# Fitting a minibinder to the UPF0235 protein EYO32_09865

The surface covered by this 65-residue minibinder is a patchwork of strands, helix and loops, including stretches near both ends of the target's chain. The target is EYO32_09865, a UPF0235 protein from Rhodospirillales, or possibly one domain of it. All structures and binding effects here come from computation, and none is a laboratory measurement.

Target sequence: MVAPSNLFYIVNDKFRVIVRLTPKASQNSIVSLAHETDGSVVIKTSVTATPEAGKANTALLKLLATEWKLPKSSLSIIKGATTRRKIIEIAKDRQIVEPVLTAWIKRRANKNVYLER

Starting binder: SEEDESELGEDGPYSREERRRYLRRGFERQVREILEEYGDANSPDARSEIRFARIIYLALLESIQ

A model of the two together, with the target as the first chain:
């Protein structure tokens, strides 16, 4: 088993990603990539939905599915359902998902010249 | 919490050099864990996972510029 890394990692041939969610925000968006004090990098996200009754979590999964053009049903929160820092698993083979995530991070890196802003 | 966002945020206390150092440590940790899982650096699966980890690391490193 591989310990969490800087953004994306693989467990049992499935990708996982670390996300930080701000509920009750002004818009649904993928805000930035952020460095955490433990050396990891997370995706900062915001949703307009409230945190109660899983609404923010549902909105988060929809946001990520739309961003990556993956079925929402392939995404799940496997840790941190009741906290802002969450681990999302993508239940598709890594050969299908790897090029999607590779292209995505390359696009975000170009936009993320201002990430720490 | 706000301290977490402030500490890790846009113009937080970490210099570019510190951020590069954190990224490198995370990448080195990931490579070490991959090599431990497969037991052989020449394993095609280990090489593939390390290649992906390096792509992510380099993209993130470039974004600090």
């Amino acid at each position: 088993m591989v310990a969490p890394s800087n953004l994306f990692y693989i467990v049992n041939d499935k990708f996982r990603v670390i996300v930080r969610l701000t509920p009750k925000a002004s818009q649904n968006s993928i805000v930035s990539l952020a460095h955490e004090t433990d050396g990891s990098v997370v995706i900062k996200t915001s949703v307009t939905a409230t945190p109660e009754a899983g609404k923010a979590n549902t909105a988060l999964l929809k946001l990520l599915a739309t961003e990556w053009k993956l079925p929402k049903s392939s995404l799940s929160i496997i840790k941190g359902a009741t906290t802002r820092r969450k681990i999302i698993e993508i239940a598709k083979d890594r050969q299908i998902v790897e090029p999607v995530l590779t292209a995505w991070i390359k696009r975000r890196a170009n936009k993320n010249v201002y990430l720490e802003r | 919490s706000e301290e977490d966002e402030s500490e890790l945020g846009e113009d937080g206390p970490y210099s570019r050099e510190e951020r590069r150092r954190y990224l490198r440590r995370g990448f080195e940790r990931q490579v070490r864990e991959i090599l431990e899982e497969y037991g052989d650096a020449n394993s095609p699966d280990a090489r593939s996972e390390i290649r992906f980890a390096r792509i992510i690391y380099l993209a993130l490193l470039e974004s600090i510029q």

Each variant changes a binder residue in the current lead, which is at first the starting design.

## 1. Y14S

Binder loop residue Y14 grazes target T37, so does Y14S do anything to predicted binding?

Yes, it weakens it, and no reliable pose emerges. Serine may be too small and polar here, though such a faint original contact explains little.

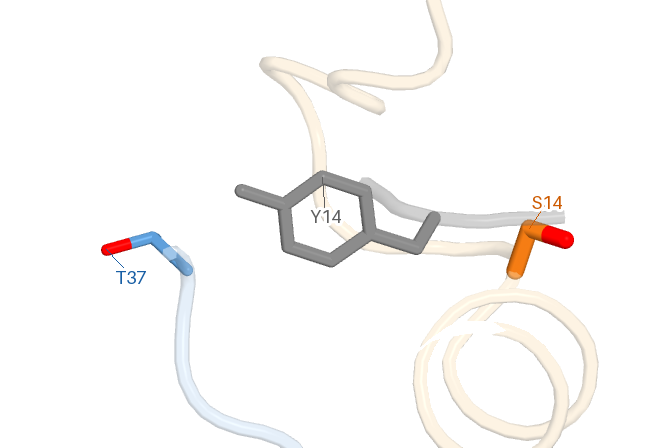
Y14S near target T37, with the old side chain gray, the new one orange and target residues blue. Only one of the repeated predictions is pictured each time, with dashes for its possible hydrogen bonds; some don't hold up in repeat predictions, and the text doesn't count them.

## 2. E5F

Loop residue E5 brushes target R20; does E5F leave predicted binding better or worse?

Neither; it looks about equal. F5 rests against target T37, but the binder shifts and its E33 loses target V2, so the changes may cancel.

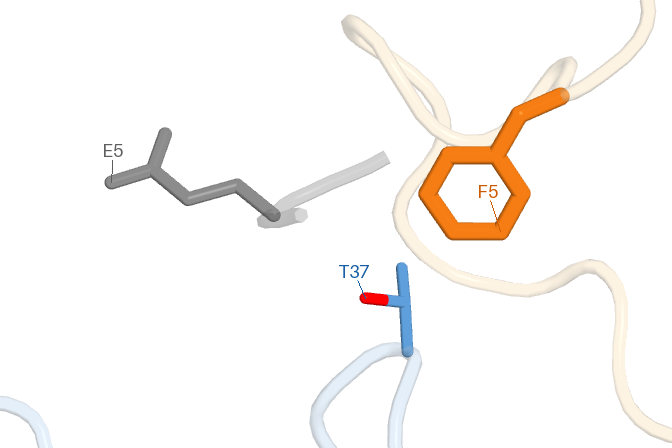
E5F near target T37.

## 3. L60S

L60, in the binder's second helix, lies against target V41 and I105; what is the net effect of L60S?

A net loss in predicted binding, with the binder's placement left uncertain. Serine probably cannot cover these greasy side chains as leucine does.

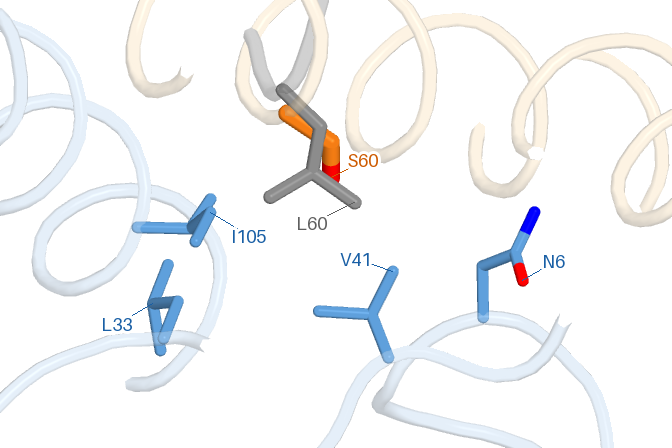
L60S with target N6, L33, V41 and I105.

## 4. F52Y

F52, in the second helix, nestles against target F8, F15 and E98; is F52Y good or bad news?

Bad news: predicted binding suffers, and the pose is unreliable. The added hydroxyl may be crowded, or buried without a hydrogen-bond partner.

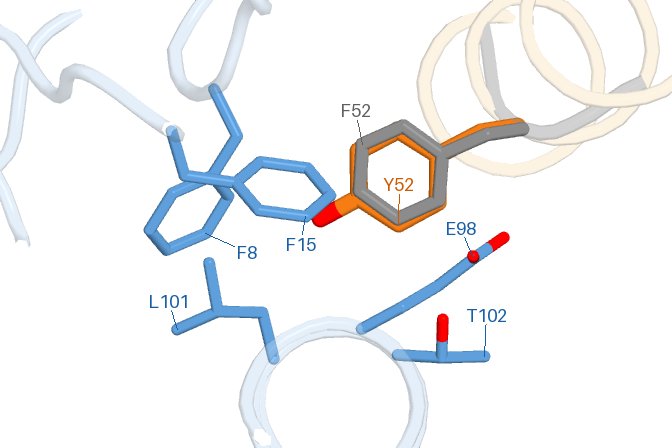
F52Y with target F8, F15, E98 and L101.

## 5. S1T

The binder's first residue has no lasting hold on the target; how does S1T change predicted affinity?

It probably leaves it unchanged. Threonine finds no steady partner either. The pose shifts and binder I55 meets target T102, without evident benefit.

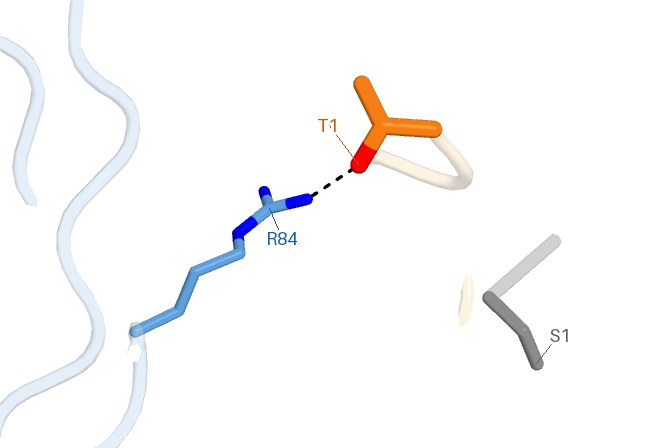
S1T with target R84.

## 6. L23G

L23, in the first helix, leans on target H35; does L23G affect predicted binding?

Yes, it weakens it, and the binder has no dependable placement. Glycine removes the side chain that covers H35 and may also loosen the helix.

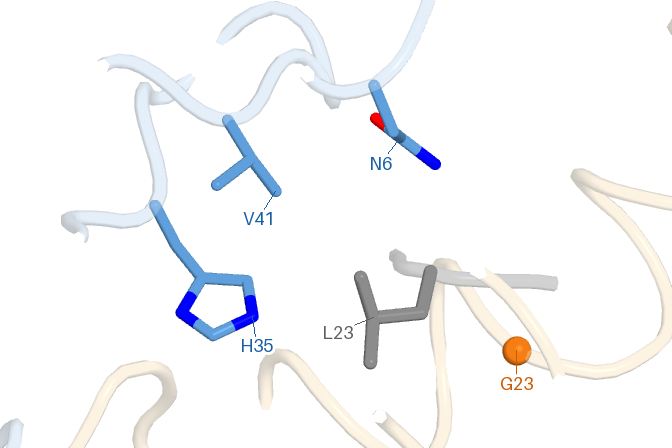
L23G with target N6, H35 and V41.

## 7. L23H

Does L23H, replacing the same leucine against target H35, leave predicted binding better or worse?

Worse, again without a trustworthy pose. Histidine supplies bulk but is flat and polar. Taken with glycine, this suggests the site needs leucine's shape and nonpolar surface.

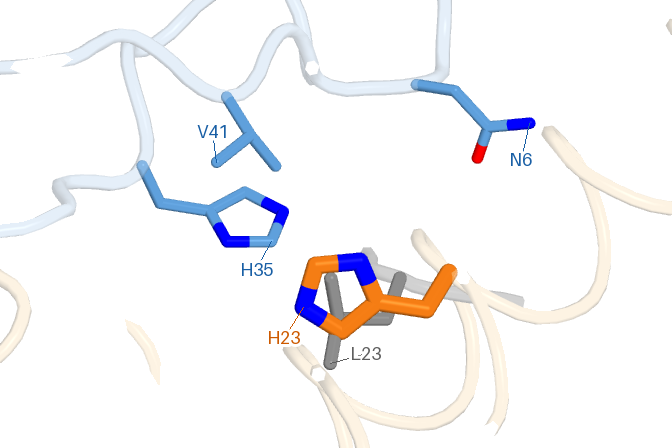
L23H with target N6, H35 and V41.

## 8. D4E

Loop residue D4 makes no persistent target contact; what is the net effect of D4E?

No net effect on predicted binding. Glutamate keeps the charge and likewise stays unengaged, so its extra length apparently adds nothing.

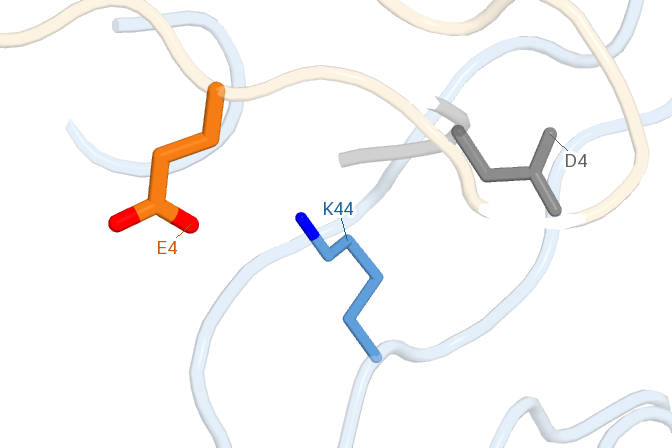
D4E with target K44.

## 9. R19Q

R19, in the first helix, rests on target E116; is R19Q good or bad news?

Good news: predicted binding rises, and this variant becomes the current lead. Q19 lies against target H35 as the pose shifts, while binder E33 leaves target V2. The shorter, neutral side chain may let the helix seat more comfortably.

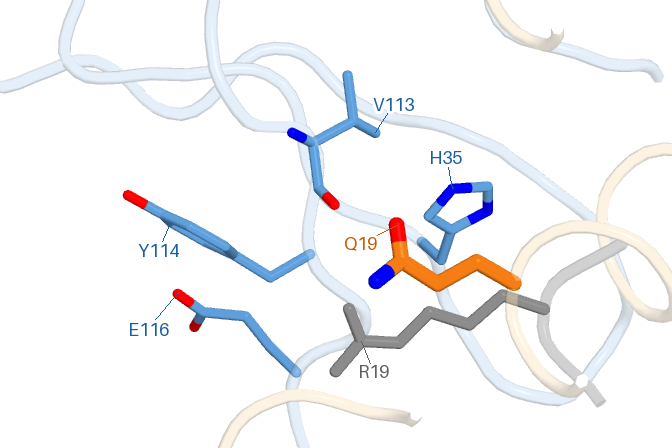
R19Q with target H35, V113, Y114 and E116.

## 10. A59E

A59, in the second helix, lightly touches target I105, K106 and A109; how does A59E change predicted affinity?

It probably lowers it sharply, and no convincing pose remains. Despite the nearby lysine, a longer, charged side chain seems to fit badly against this close, partly nonpolar helix face.

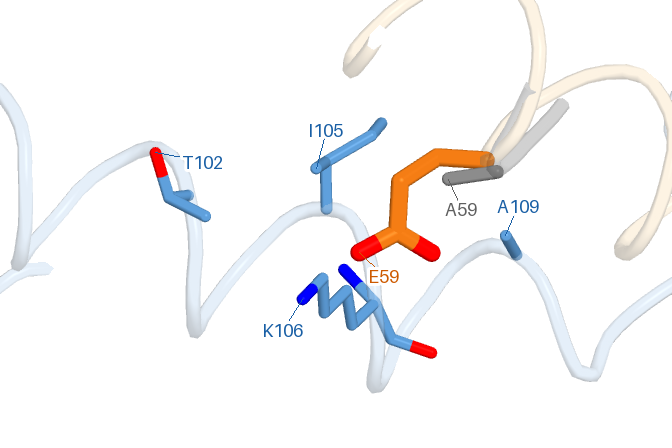
A59E with target T102, I105, K106 and A109.

## 11. G26N

G26, in the first helix, only skims target N6 and G39; does G26N do anything to predicted binding?

Yes, it strengthens it, and the mutation joins R19Q in the current lead. N26 fits against target P4, S5 and N6, hydrogen bonding to N6 and the backbone of G39. Its amide appears to fill a polar gap and link two target segments.

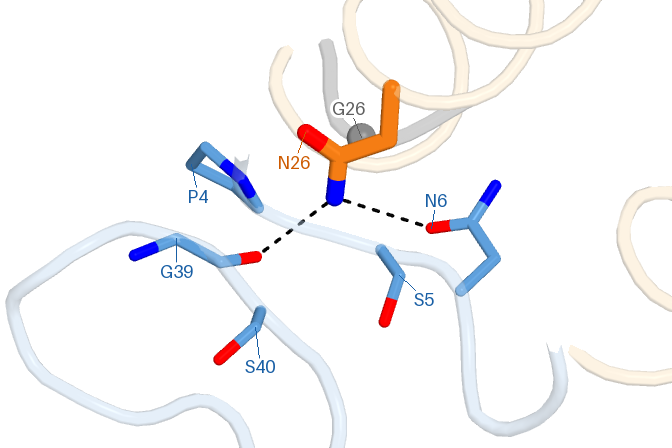
G26N with target P4, S5, N6 and G39.

## 12. Y38F

Y38, in the first helix, just reaches target R94; does Y38F leave predicted binding better or worse?

Far worse, with no credible pose. That light contact does not explain so large a drop. The missing hydroxyl might support the binder's own fold.

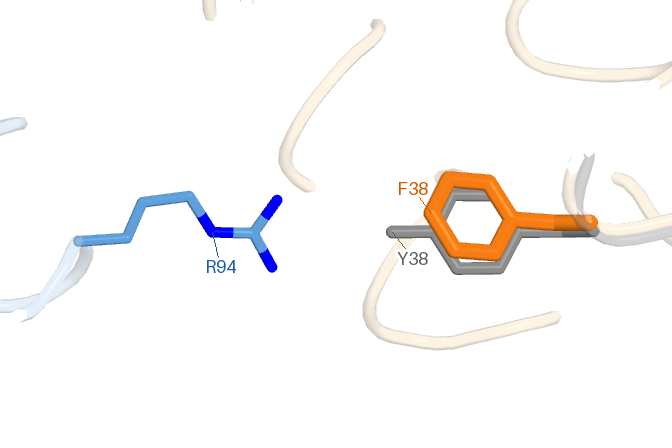
Y38F near target R94.

## 13. E49W

E49, in the second helix, touches target I10 and forms a salt bridge with R94; what is the net effect of E49W?

No net effect is predicted. W49 spreads over target I10, D13, F15 and R94 and hydrogen bonds to D13. Losing the salt bridge, and binder P13's contact with target R117, may offset those gains.

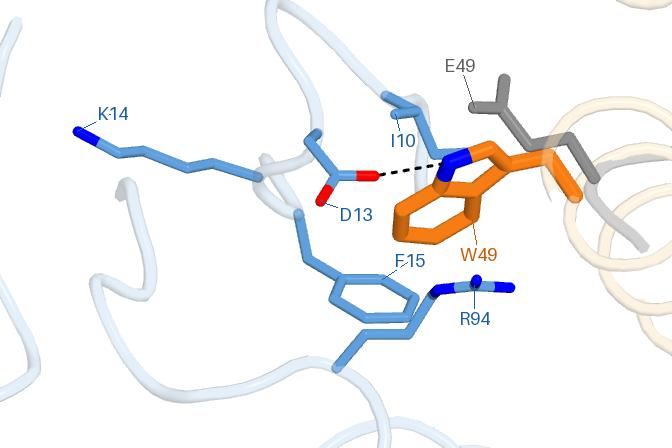
E49W with target I10, D13, F15 and R94.

## 14. F52Y

In the current lead, F52 touches target L101 as well as F8, F15 and E98; is F52Y good or bad news here?

Bad news: predicted binding falls steeply, and the pose is again uncertain. A loss in both backgrounds suggests that this largely hydrophobic pocket cannot accommodate the hydroxyl.

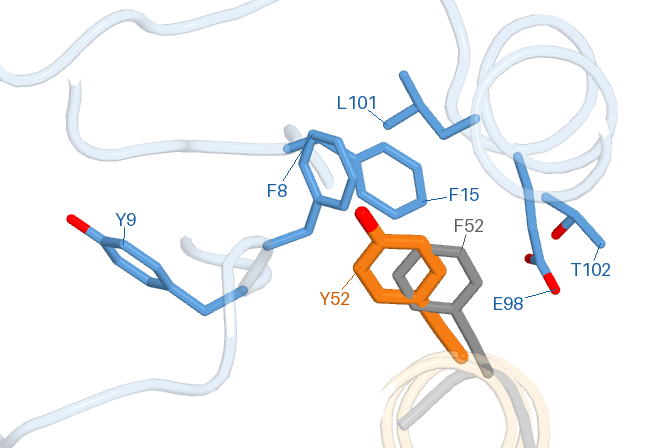
F52Y with target F8, F15, E98 and L101.

## 15. D45S

D45, in the second helix, forms a salt bridge with target R94; how does D45S change predicted affinity?

It probably leaves it unchanged. Serine hardly reaches R94, and binder P13 loses target R117. The bridge may be dispensable because binder E49 can also pair with that arginine.

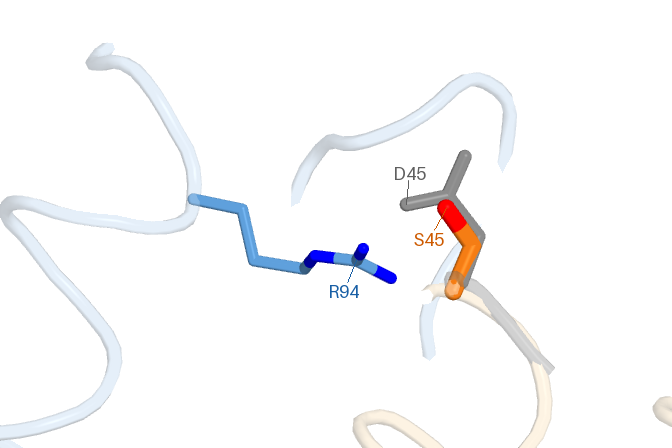
D45S near target R94.

## 16. Y14L

Y14 now rests on target H35 and T37 and hydrogen bonds to the T37 backbone; does Y14L affect predicted binding?

Not really, it is neutral. Leucine keeps only the H35 contact. Binder P13 also loses target R117, and binder Q30 its hydrogen bond to the target F8 backbone. Given the earlier loss with serine, nonpolar bulk may matter more here than the hydroxyl.

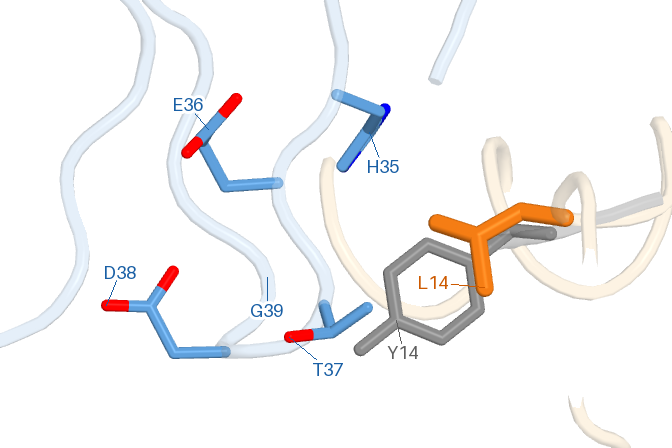
Y14L with target H35, E36 and T37.

## 17. S63M

S63, late in the second helix, grazes target residues N112 to L115; does S63M leave predicted binding better or worse?

Better, so the current lead takes this mutation too. M63 reaches target L33, A109 and V113, and its backbone hydrogen bonds to that of L115. Binder Q19 gains target R117 and a hydrogen bond to the L115 backbone, while binder I56 meets target L7. Flexible methionine likely fills a hydrophobic hollow and helps settle the target's tail.

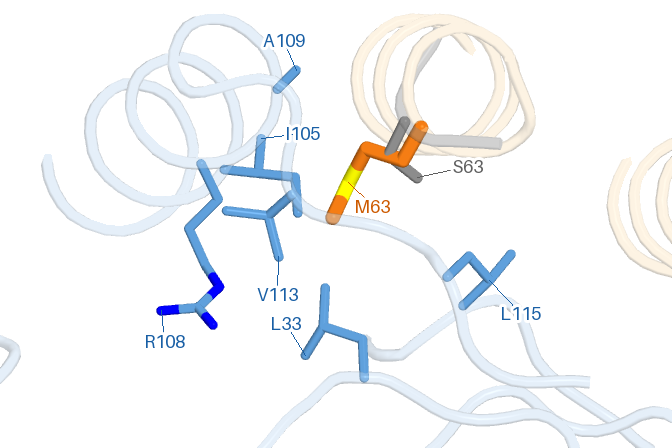
S63M with target L33, A109, V113 and L115.

## 18. D11E

Loop residue D11 faintly contacts target R117; what is the net effect of D11E?

None to speak of in the predictions. Glutamate finds no stable partner, although binder M63 gains contact with target L115. This position seems peripheral.

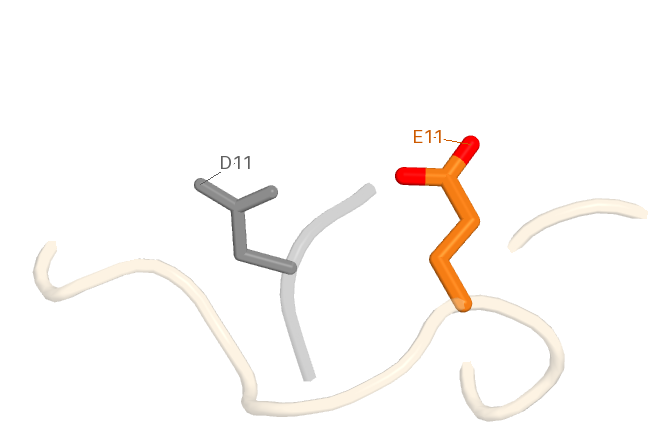
D11E, with no target residue close enough to draw.

## 19. A59Y

A59 now sits against target I105; is A59Y good or bad news?

Bad news: predicted binding suffers badly. Tyrosine touches target I105 and K106, but binder R51 loses its salt bridge to target E98, and binder R29 and I56 lose target A3 and L7, respectively. As with glutamate, a larger side chain probably pushes the partners apart.

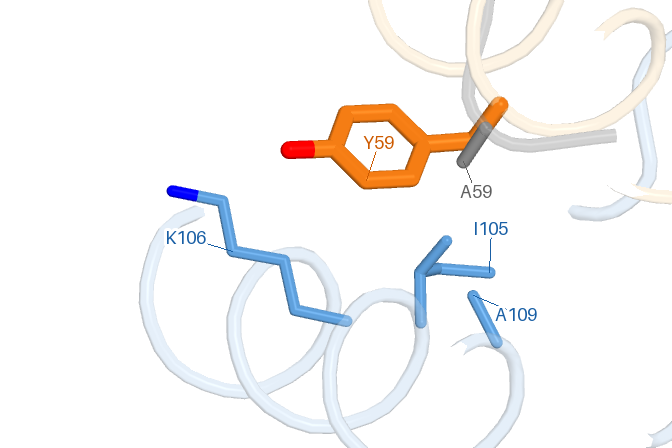
A59Y with target I105, K106 and A109.

## What the target wants from a binder

The best design carries R19Q, G26N and S63M. It has a confidently modelled interface and is predicted to bind far better than the starting design.

Final binder: SEEDESELGEDGPYSREEQRRYLRRNFERQVREILEEYGDANSPDARSEIRFARIIYLALLEMIQ

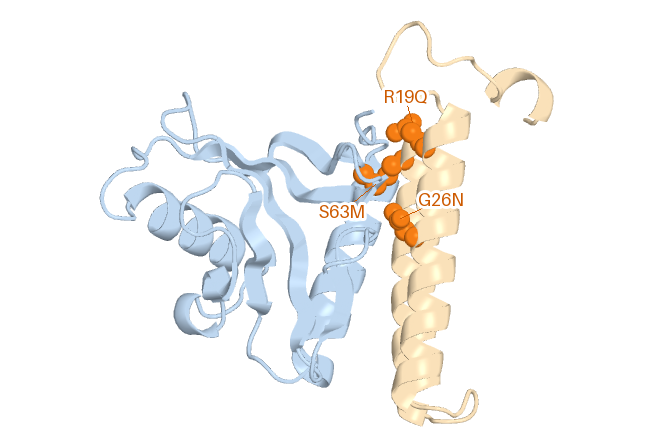
The final complex, with the target pale blue, the binder pale orange and side chains that differ from the start as orange spheres.

The predictions favor a hydrophobic face on the binder's second helix: phenylalanine at 52 against target F8, F15 and L101, leucine at 60 against V41, and methionine at 63 against L33, A109 and V113. Binder I56 also lies in this patch but is untested. Position 59 appears to need a small residue, such as alanine, beside target I105.

On the first helix, they favor glutamine at 19 and leucine at 23 against target H35, with asparagine at 26 hydrogen bonding to target N6 and the G39 backbone. Loop position 14 accepts tyrosine or leucine, and Y38 is worth keeping, for reasons that remain unclear.

The changes tried at binder positions 1, 4, 5 and 11 make little predicted difference, and either salt bridge to target R94 can be given up singly. The predictions argue against a hydroxyl on the ring at 52, bulk or charge at 59, serine at 14 or 60, glycine or histidine at 23, and phenylalanine at 38.